Variants of a nanobody against an archaeal DNA polymerase sliding clamp

The target is the DNA polymerase sliding clamp from Candidatus Altarchaeales.

Target sequence: MFKMFNAKASKVKDLKRAIESISVLVDEGTLNISSNGIDVKVIDPSQIAMGILNIPKSMFEEYTVEGEKDLVAGMNFLELSKLMKRARSDDTIELKIDNKIWIKFKGKTTRTYELGILETSTPSREPKIETVDEIKIAGNLFTDHVKDIEMVSSKIAIEINDKGVLLSGEGDVSDVKIEISDENLIEKNIKEDAKATFSIEYLKNLITAADADTIISLKLKTNSPMVIEYSIGTGGIKYYLAPRIEGV

Starting nanobody, numbered sequentially like the target: EVQLVESGGGLVKPGGSLRLSCAASGFTFSNYNMAWFRQAPGKEREFVSAILTNGITHYARSVKGRFTISRDNAKNSLYLQMNSLRAEDTAVYYCAAGNGGYLNTLFNNMDYWGQGTLVTVSS

This is the structural model for those sequences.
């Protein structure tokens, strides 16, 4: 059988983050492999969150796609995520797709794993969403405050206004309110005040792949899906997260 | 040709019940998420309920516990049982079908729409 796709990378941390960014949503998904890189679009089983991952070829030291058409391959992201935990920071990672998916970690030892190629499905259409506000915030700051609200509530209300960002949660025993003023934001662009409420469980999963150096973009409109975006190496992840609906 | 035809609307007193139906044709019904939307006079069309191809249901908070969505793939039909109706439920109700997922459903981004059926809740 002829080689269809071959890639090699030494940026182990970024590849781990990329795989994790999708595996938090789904066990299985489809890789779209072009001459420009790997793209993945998934929606969780409840269809509350969609993730769109781009891994450009610049994240690889070697990147070869045979033929002129894109390669489409079904991937077990649950198993791939488990395997990626075995990669060490000093490994070189090789990914090959022919009649199977081959993952090789080359360091002090060489370890080779194989996965079957899954049936593919039609990708969900990306939503047409209008947002009115955007903020950018340090990933560690945002993650810490999501954890603060998780201690109290299963829901997080996010409000963006001219004073900054307000995060709040209401619980059975206590409430929490966190005020983030403009000087603690990397960027704020606002057209109008916006407020929506989201599941903490979903939001926590969507920021799992953000690390200390990550800048998280949040785009919001009142009671509308939030757009969450951050870089992973030279690529990135974009999420859409449905709000908890209060009516309209 | 794709068609979604709603029926079962009418006038009902507060606290009453109605059952809406939507007959679908022209596409593979079982491959589509189905949803109900409504539009009150002078307001934007809003999400009411969805039932996904895998059977998962979603409800707007204003109707949860009072409305029940269901589908019958053998009959290519979508239903909405509306109980404990309130004046605020007065609207034209639309059947919709989409392949873009629940996120698209929430914002009227469906592939096919019906013409609607009027529900009036009045004393």
């Amino acid at each position: 059988m002829f080689k269809m796709f071959n890639a090699k990378a030494s940026k182990v941390k970024d590849l781990k983050r990329a795989i994790e960014s999708i595996s938090v949503l789904v066990d299985e998904g489809t890789l779209n492999i072009s001459s420009n890189g790997i793209d993945v679009k998934v929606i969780d089983p409840s269809q509350i969150a969609m993730g769109i991952l781009n891994i450009p070829k610049s994240m690889f030291e070697e990147y070869t796609v045979e033929g002129e058409k894109d390669l489409v391959a079904g991937m077990n992201f649950l198993e791939l995520s488990k395997l990626m935990k075995r990669a060490r920071s000093d490994d070189t990672i090789e990914l090959k797709i022919d009649n199977k998916i081959w993952i090789k970690f080359k360091g002090k030892t060489t370890r080779t794993y194989e996965l079957g190629i899954l049936e593919t499905s039609t990708p969900s259409r990306e939503p047409k969403i209008e947002t009115v506000d955007e903020i950018k915030i340090a990933g560690n700051l945002f993650t810490d405050h999501v954890k603060d609200i998780e201690m109290v509530s299963s829901k997080i209300a996010i409000e963006i206004n001219d004073k900054g960002v307000l995060l709040s949660g209401e619980g059975d025993v206590s409430d929490v309110k966190i005020e983030i003023s403009d000087e603690n934001l990397i960027e704020k662009n606002i057209k109008e005040d916006a407020k929506a409420t989201f599941s903490i469980e979903y939001l926590k999963n969507l920021i799992t792949a953000a690390d200390a150096d990550t800048i998280i973009s949040l785009k919001l409109k009142t009671n509308s899906p939030m757009v969450i975006e951050y870089s992973i190496g030279t690529g990135g992840i974009k999420y859409y997260l449905a709000p908890r609906i209060e009516g309209v | 040709e794709v068609q979604l035809v709603e029926s079962g609307g009418g006038l009902v007193k507060p606290g009453g019940s109605l059952r809406l139906s939507c007959a679908a044709s022209g596409f593979t019904f079982s491959n589509y998420n189905m949803a109900w939307f409504r539009q009150a006079p002078g307001k934007e069309r809003e999400f009411v309920s969805a039932i996904l191809t895998n059977g998962i249901t979603h409800y707007a908070r204003s109707v949860k516990g009072r409305f029940t969505i269901s589908r019958d793939n053998a009959k290519n039909s979508l239903y909405l049982q509306m109980n404990s109706l309130r004046a605020e439920d007065t609207a034209v109700y639309y059947c919709a079908a989409g392949n873009g997922g629940y996120l698209n459903t929430l914002f009227n981004n469906m592939d096919y729409w019906g013409q609607g059926t009027l529900v009036t809740v009045s004393s």

All structures are predicted, and every effect comes from comparing computed interfaces rather than from measurement.

Round 1. G100K, in CDR3, underperforms the starting design in silico. The glycine only grazes target S124 and R125, and the lysine variant cannot be placed reliably on the clamp. A long, positive side chain may lack room here or be repelled by R125. The starting design remains the incumbent.

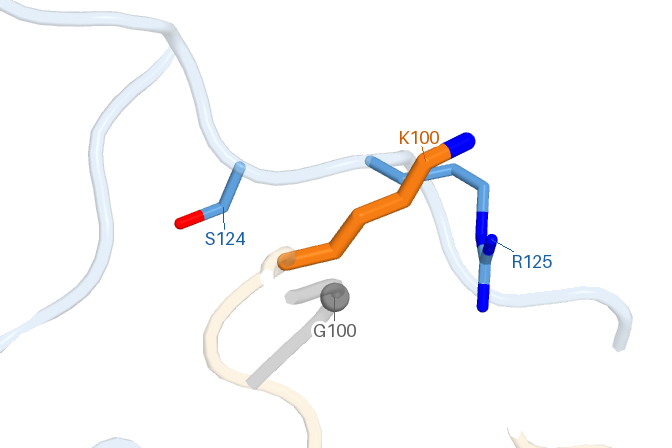
G100K overlaid on the incumbent's pose, with the old residue in gray, the new one in orange and target S124 and R125 in blue. Dashes in these pictures mark polar contacts in a single prediction; the description keeps to bonds found in a majority of the models.

Round 2. With N109Y in CDR3, the modelled interaction is essentially unchanged. The asparagine's backbone hydrogen bond to target R125 gives way to tyrosine packing against target K128, while binder F107 shifts from target I129 to P243. These exchanges may roughly cancel, and N109 stays.

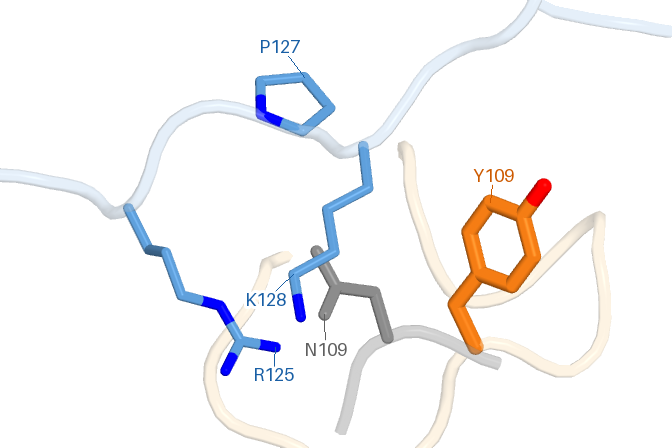
N109Y beside target R125, P127 and K128.

Round 3. The CDR3 pair G101S/Y102R weakens the modelled interaction. In the incumbent, G101 lightly touches target I43 and Q47, while Y102 lies against target Q47 and I48 and hydrogen-bonds to Q47 through its backbone. The variant has no dependable pose. Losing the aromatic ring is a plausible cause, but this round cannot separate the changes, and the pair is set aside.

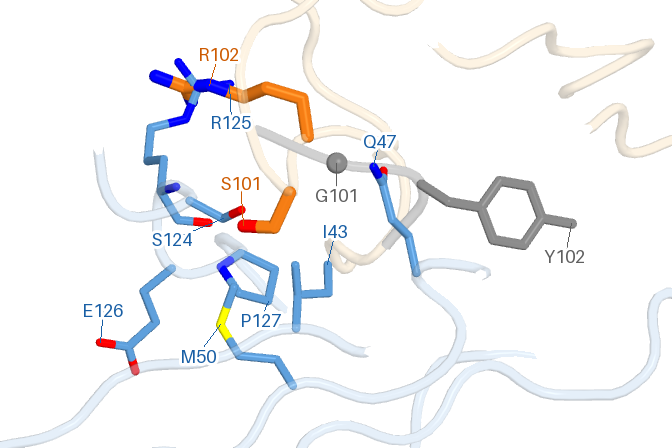
G101S/Y102R superimposed on the incumbent's pose, near target I43, Q47, M50 and S124 to P127.

Round 4. Y102K alone underperforms in silico and is dropped. The tyrosine's ring covers target Q47 and I48, whereas the lysine variant's placement is uncertain. A flexible, charged chain probably makes a poor substitute for a flat ring beside the nonpolar I48.

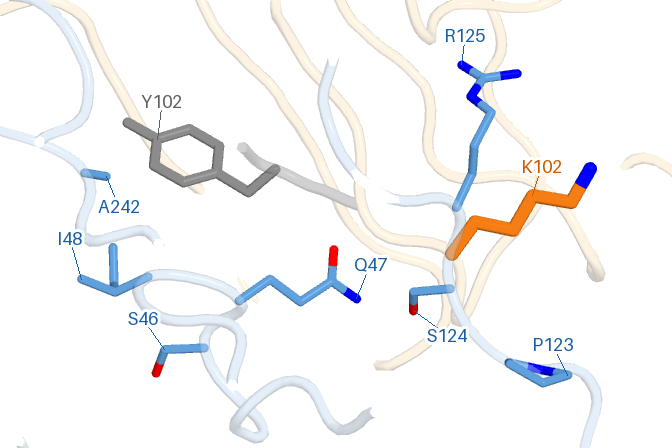
Y102K laid onto the incumbent's pose, among target residues including Q47, I48 and R125.

Round 5. Under F107K/D111S, both in CDR3, the modelled interaction gets much weaker. Binder F107 rests on target I129, S224 and P225, and binder D111 forms a salt bridge with target R125. No reliable complex emerges for the variant. Putting a charge on a largely nonpolar patch or removing the salt bridge could each account for the loss, and neither change is kept.

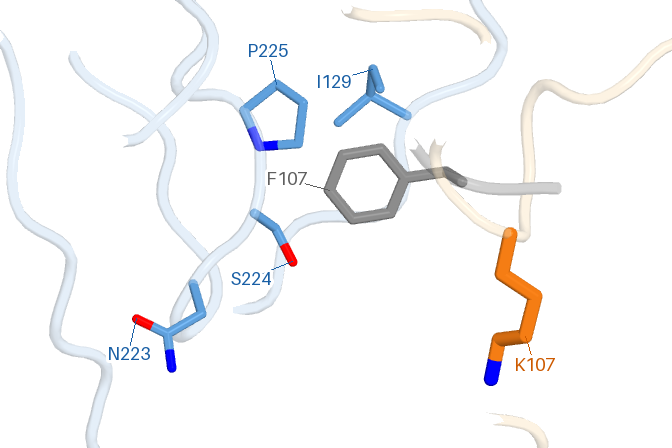
F107K with target I129, N223, S224 and P225.

Round 6. N104D, in CDR3, outperforms the incumbent in silico. The asparagine hydrogen-bonds to the backbone of target R125 and packs against target P127. Aspartate keeps that packing, forms a salt bridge with R125 and hydrogen-bonds to the backbone of target K128. Adding a complementary charge with little change in shape appears to outweigh the contact lost between binder F107 and target I129. N104D is carried forward.

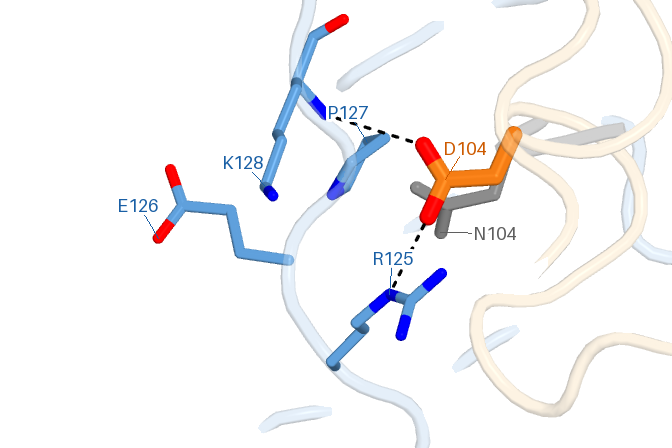
N104D alongside target R125, E126, P127 and K128.

Round 7. Y102Q makes the modelled interaction much weaker than that of the N104D incumbent. With glutamine replacing the ring that lies on target Q47 and I48, the nanobody finds no well-defined position. Glutamine is neutral, which suggests that positive charge is not the only difficulty at this site. Y102 is retained.

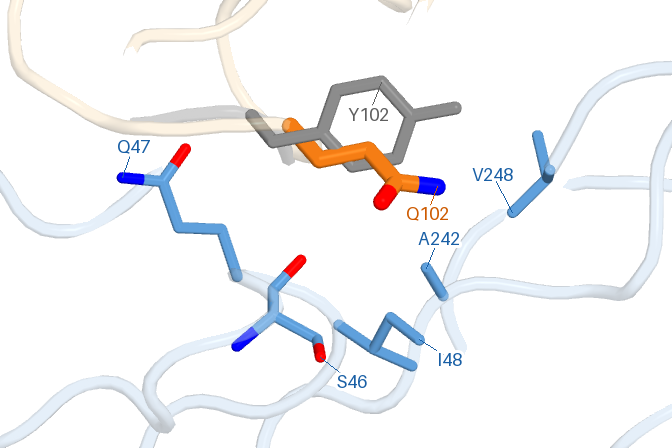
Y102Q with target S46, Q47, I48, A242 and V248.

Round 8. G101S, now without a partner change, outperforms the incumbent in silico by a wide margin. The glycine skims target Q47, and the serine only skims I43 and Q47, so local contacts do not explain the gain. Elsewhere, binder E46 meets target V248, binder R61 forms a backbone-to-backbone hydrogen bond with target I245, and binder L106 reaches target P225. Serine may restrict CDR3 to a favorable shape, and the result points to Y102R as the likely liability in round 3. The incumbent becomes G101S/N104D.

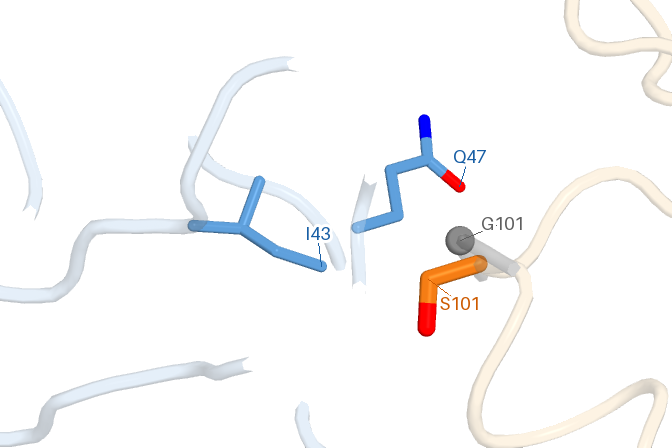
G101S next to target I43 and Q47.

Round 9. The modelled interaction weakens sharply with G100A. Alanine packs against target R125, which the glycine only brushes, but binder L106 loses contact with target P225. Since lysine also fares poorly here, the loop may need glycine's small size or backbone freedom. G100 stays.

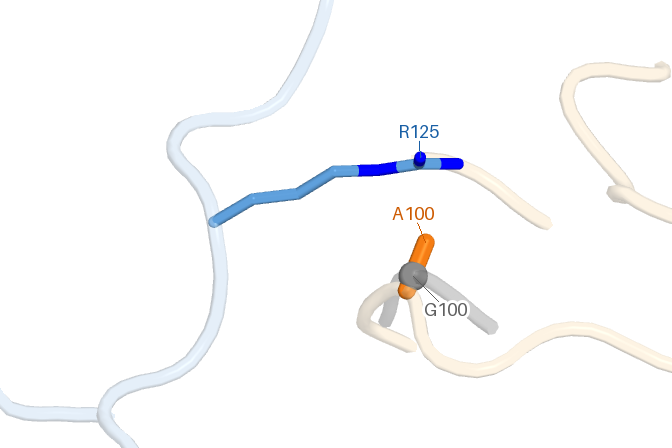
G100A beside target R125.

Round 10. N33D, in CDR1, underperforms heavily in silico and is discarded. The asparagine hydrogen-bonds to target Q47, while the aspartate variant yields no trustworthy pose. Aspartate lacks the amide's hydrogen-bond donor and, unlike at binder position 104, would face a neutral partner, so its charge may go uncompensated.

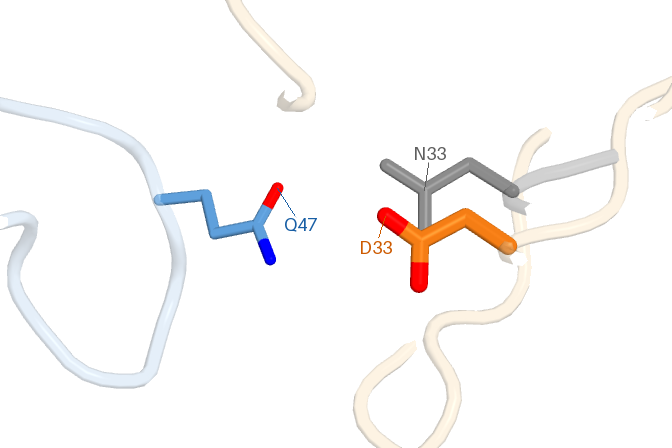
N33D with target Q47.

Round 11. L52W, in CDR2, leaves the modelled interaction far weaker. Leucine sits against target S46 and Q47, and with tryptophan the arrangement of the complex is uncertain. The much larger indole probably cannot fit against this target loop. The incumbent keeps L52.

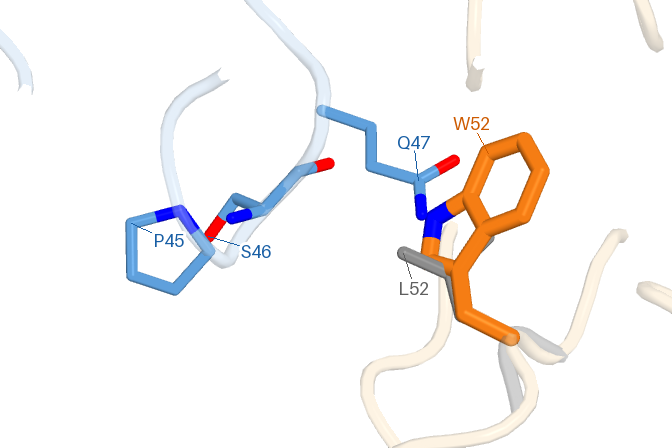
L52W overlaid on the incumbent's pose, near target P45, S46 and Q47.

Round 12. Y102W greatly underperforms the incumbent in silico. Tryptophan preserves the backbone hydrogen bond to target Q47 and the packing on Q47 and I48, but lacks the contact that tyrosine now makes with target A242. Binder E46 parts from target V248, and binder R61 and D104 lose their hydrogen bonds to the backbones of target I245 and K128, respectively. Although binder F107 gains target P243, the bulkier ring seems to unsettle the wider interface. The change is not adopted.

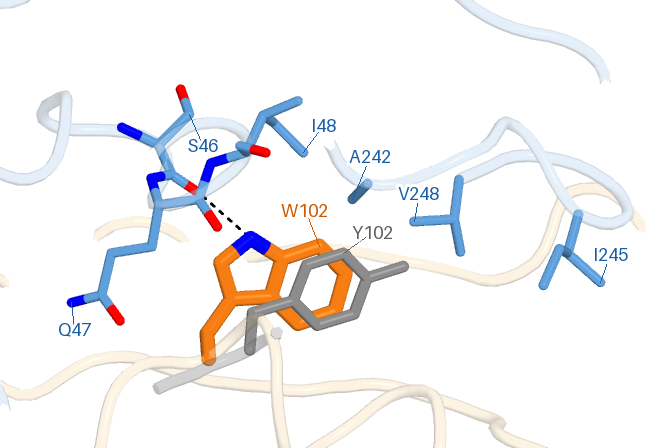
Y102W among target S46, Q47, I48, A242, I245 and V248.

Round 13. With Y102H, the modelled interaction again gets much weaker. Tyrosine spans target Q47, I48 and A242, whereas the histidine variant cannot be positioned with confidence. Its smaller, more polar ring may cover this surface poorly. Aromatic character alone appears insufficient, and the incumbent stands.

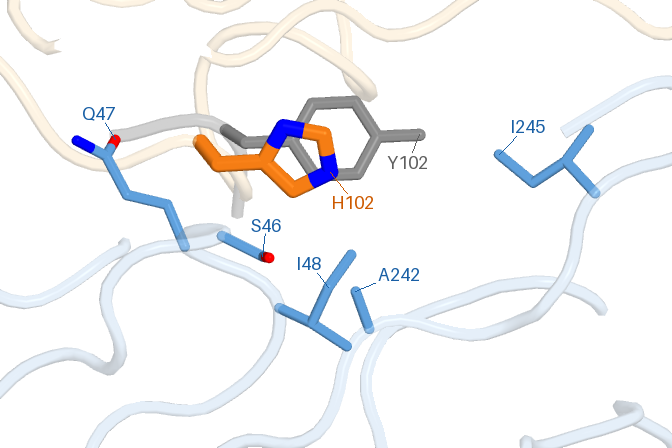
Y102H with target S46, Q47, I48, A242 and I245.

Round 14. D104K underperforms in silico by a large margin. Aspartate pairs with target R125, packs against P127 and accepts a hydrogen bond from the K128 backbone, while the lysine variant has no settled pose. A lysine side chain cannot accept that bond and would be expected to repel R125, consistent with the order here of aspartate, then asparagine, then lysine. D104 remains.

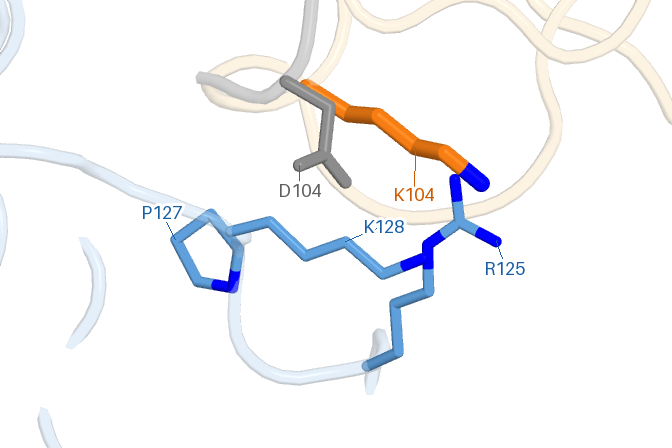
D104K superimposed on the incumbent's pose, beside target R125, P127 and K128.

Round 15. G98T/F107V, both in CDR3, makes the modelled interaction much stronger. G98 has no persistent contact with the clamp, whereas threonine hydrogen-bonds to target R125. Valine keeps the phenylalanine's contact with target I129 but gives up S224 and P225, and binder N109 loses a hydrogen bond to the backbone of target K128. The gain could come from the new bond, an easier fit for the smaller side chain, or both. The two changes join the incumbent together.

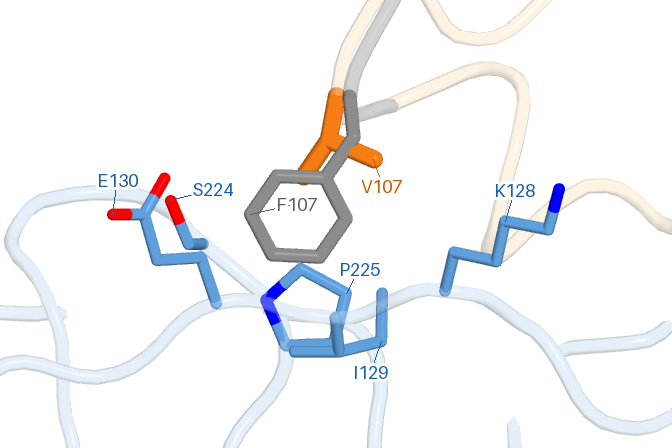
F107V with target K128, I129, E130, S224 and P225.

Round 16. Y102M/V107E strongly underperforms in silico. Methionine retains the backbone hydrogen bond to target Q47 but none of the tyrosine's packing, and glutamate loses the valine's contact with target I129. Binder D104 also loses its bond to the target K128 backbone, and binder L106 leaves target A242 and I245. Reduced nonpolar packing is a likely cause, though the share of each change is unknown. Both are rejected.

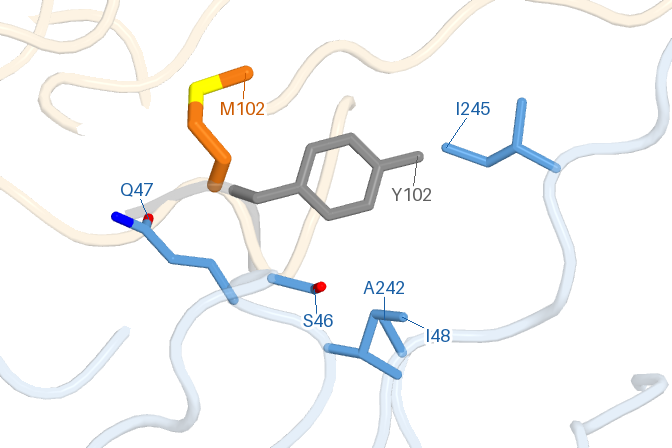
Y102M near target S46, Q47, I48, A242 and I245.

The best design of the series is G98T/G101S/N104D/F107V, which far outperforms the starting nanobody in silico and has a confidently predicted interface.

Final sequence: EVQLVESGGGLVKPGGSLRLSCAASGFTFSNYNMAWFRQAPGKEREFVSAILTNGITHYARSVKGRFTISRDNAKNSLYLQMNSLRAEDTAVYYCAATNGSYLDTLVNNMDYWGQGTLVTVSS

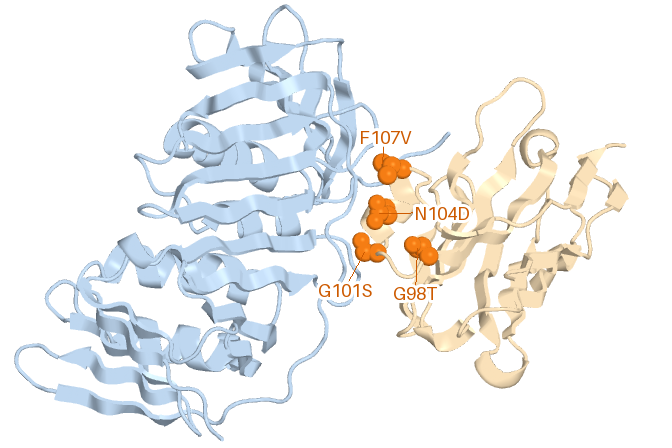
The whole final complex, with the target in pale blue, the binder in pale orange and the side chains of G98T/G101S/N104D/F107V as orange spheres.

The predictions favor a binder that fits closely around the target loop from P45 to I48. Binder N33, N54 and H58 supply hydrogen bonds there, while L52, I56 and Y102 provide packing. Tyrosine is preferred over every replacement tried at 102, a neutral amide over an acid at 33, and leucine over the bulkier tryptophan at 52.

Along target R125 to K128, the favored binder side chains are acidic or polar. Binder T98 and N99 hydrogen-bond to R125, and D111 forms a salt bridge with it. Binder D104 engages target P127 and the K128 backbone, although its own salt bridge is not evident in the final model. Nearby in CDR3, the predictions prefer glycine at 100 and serine at 101, possibly for loop shape.

Aliphatic binder residues cover the adjoining nonpolar surface: L103 on target P127, P225, Y240 and A242, L106 on target A242, P243 and I245, and V107 on target I129. Binder framework residue R61 adds a salt bridge to target E246. Support for T98 and V107 applies only to the pair, and the case against charge at binder position 107 also rests on paired changes. The predictions most directly disfavor replacing Y102, adding a side chain at 100, and introducing an acid at 33, a large ring at 52 or a positive charge at 104.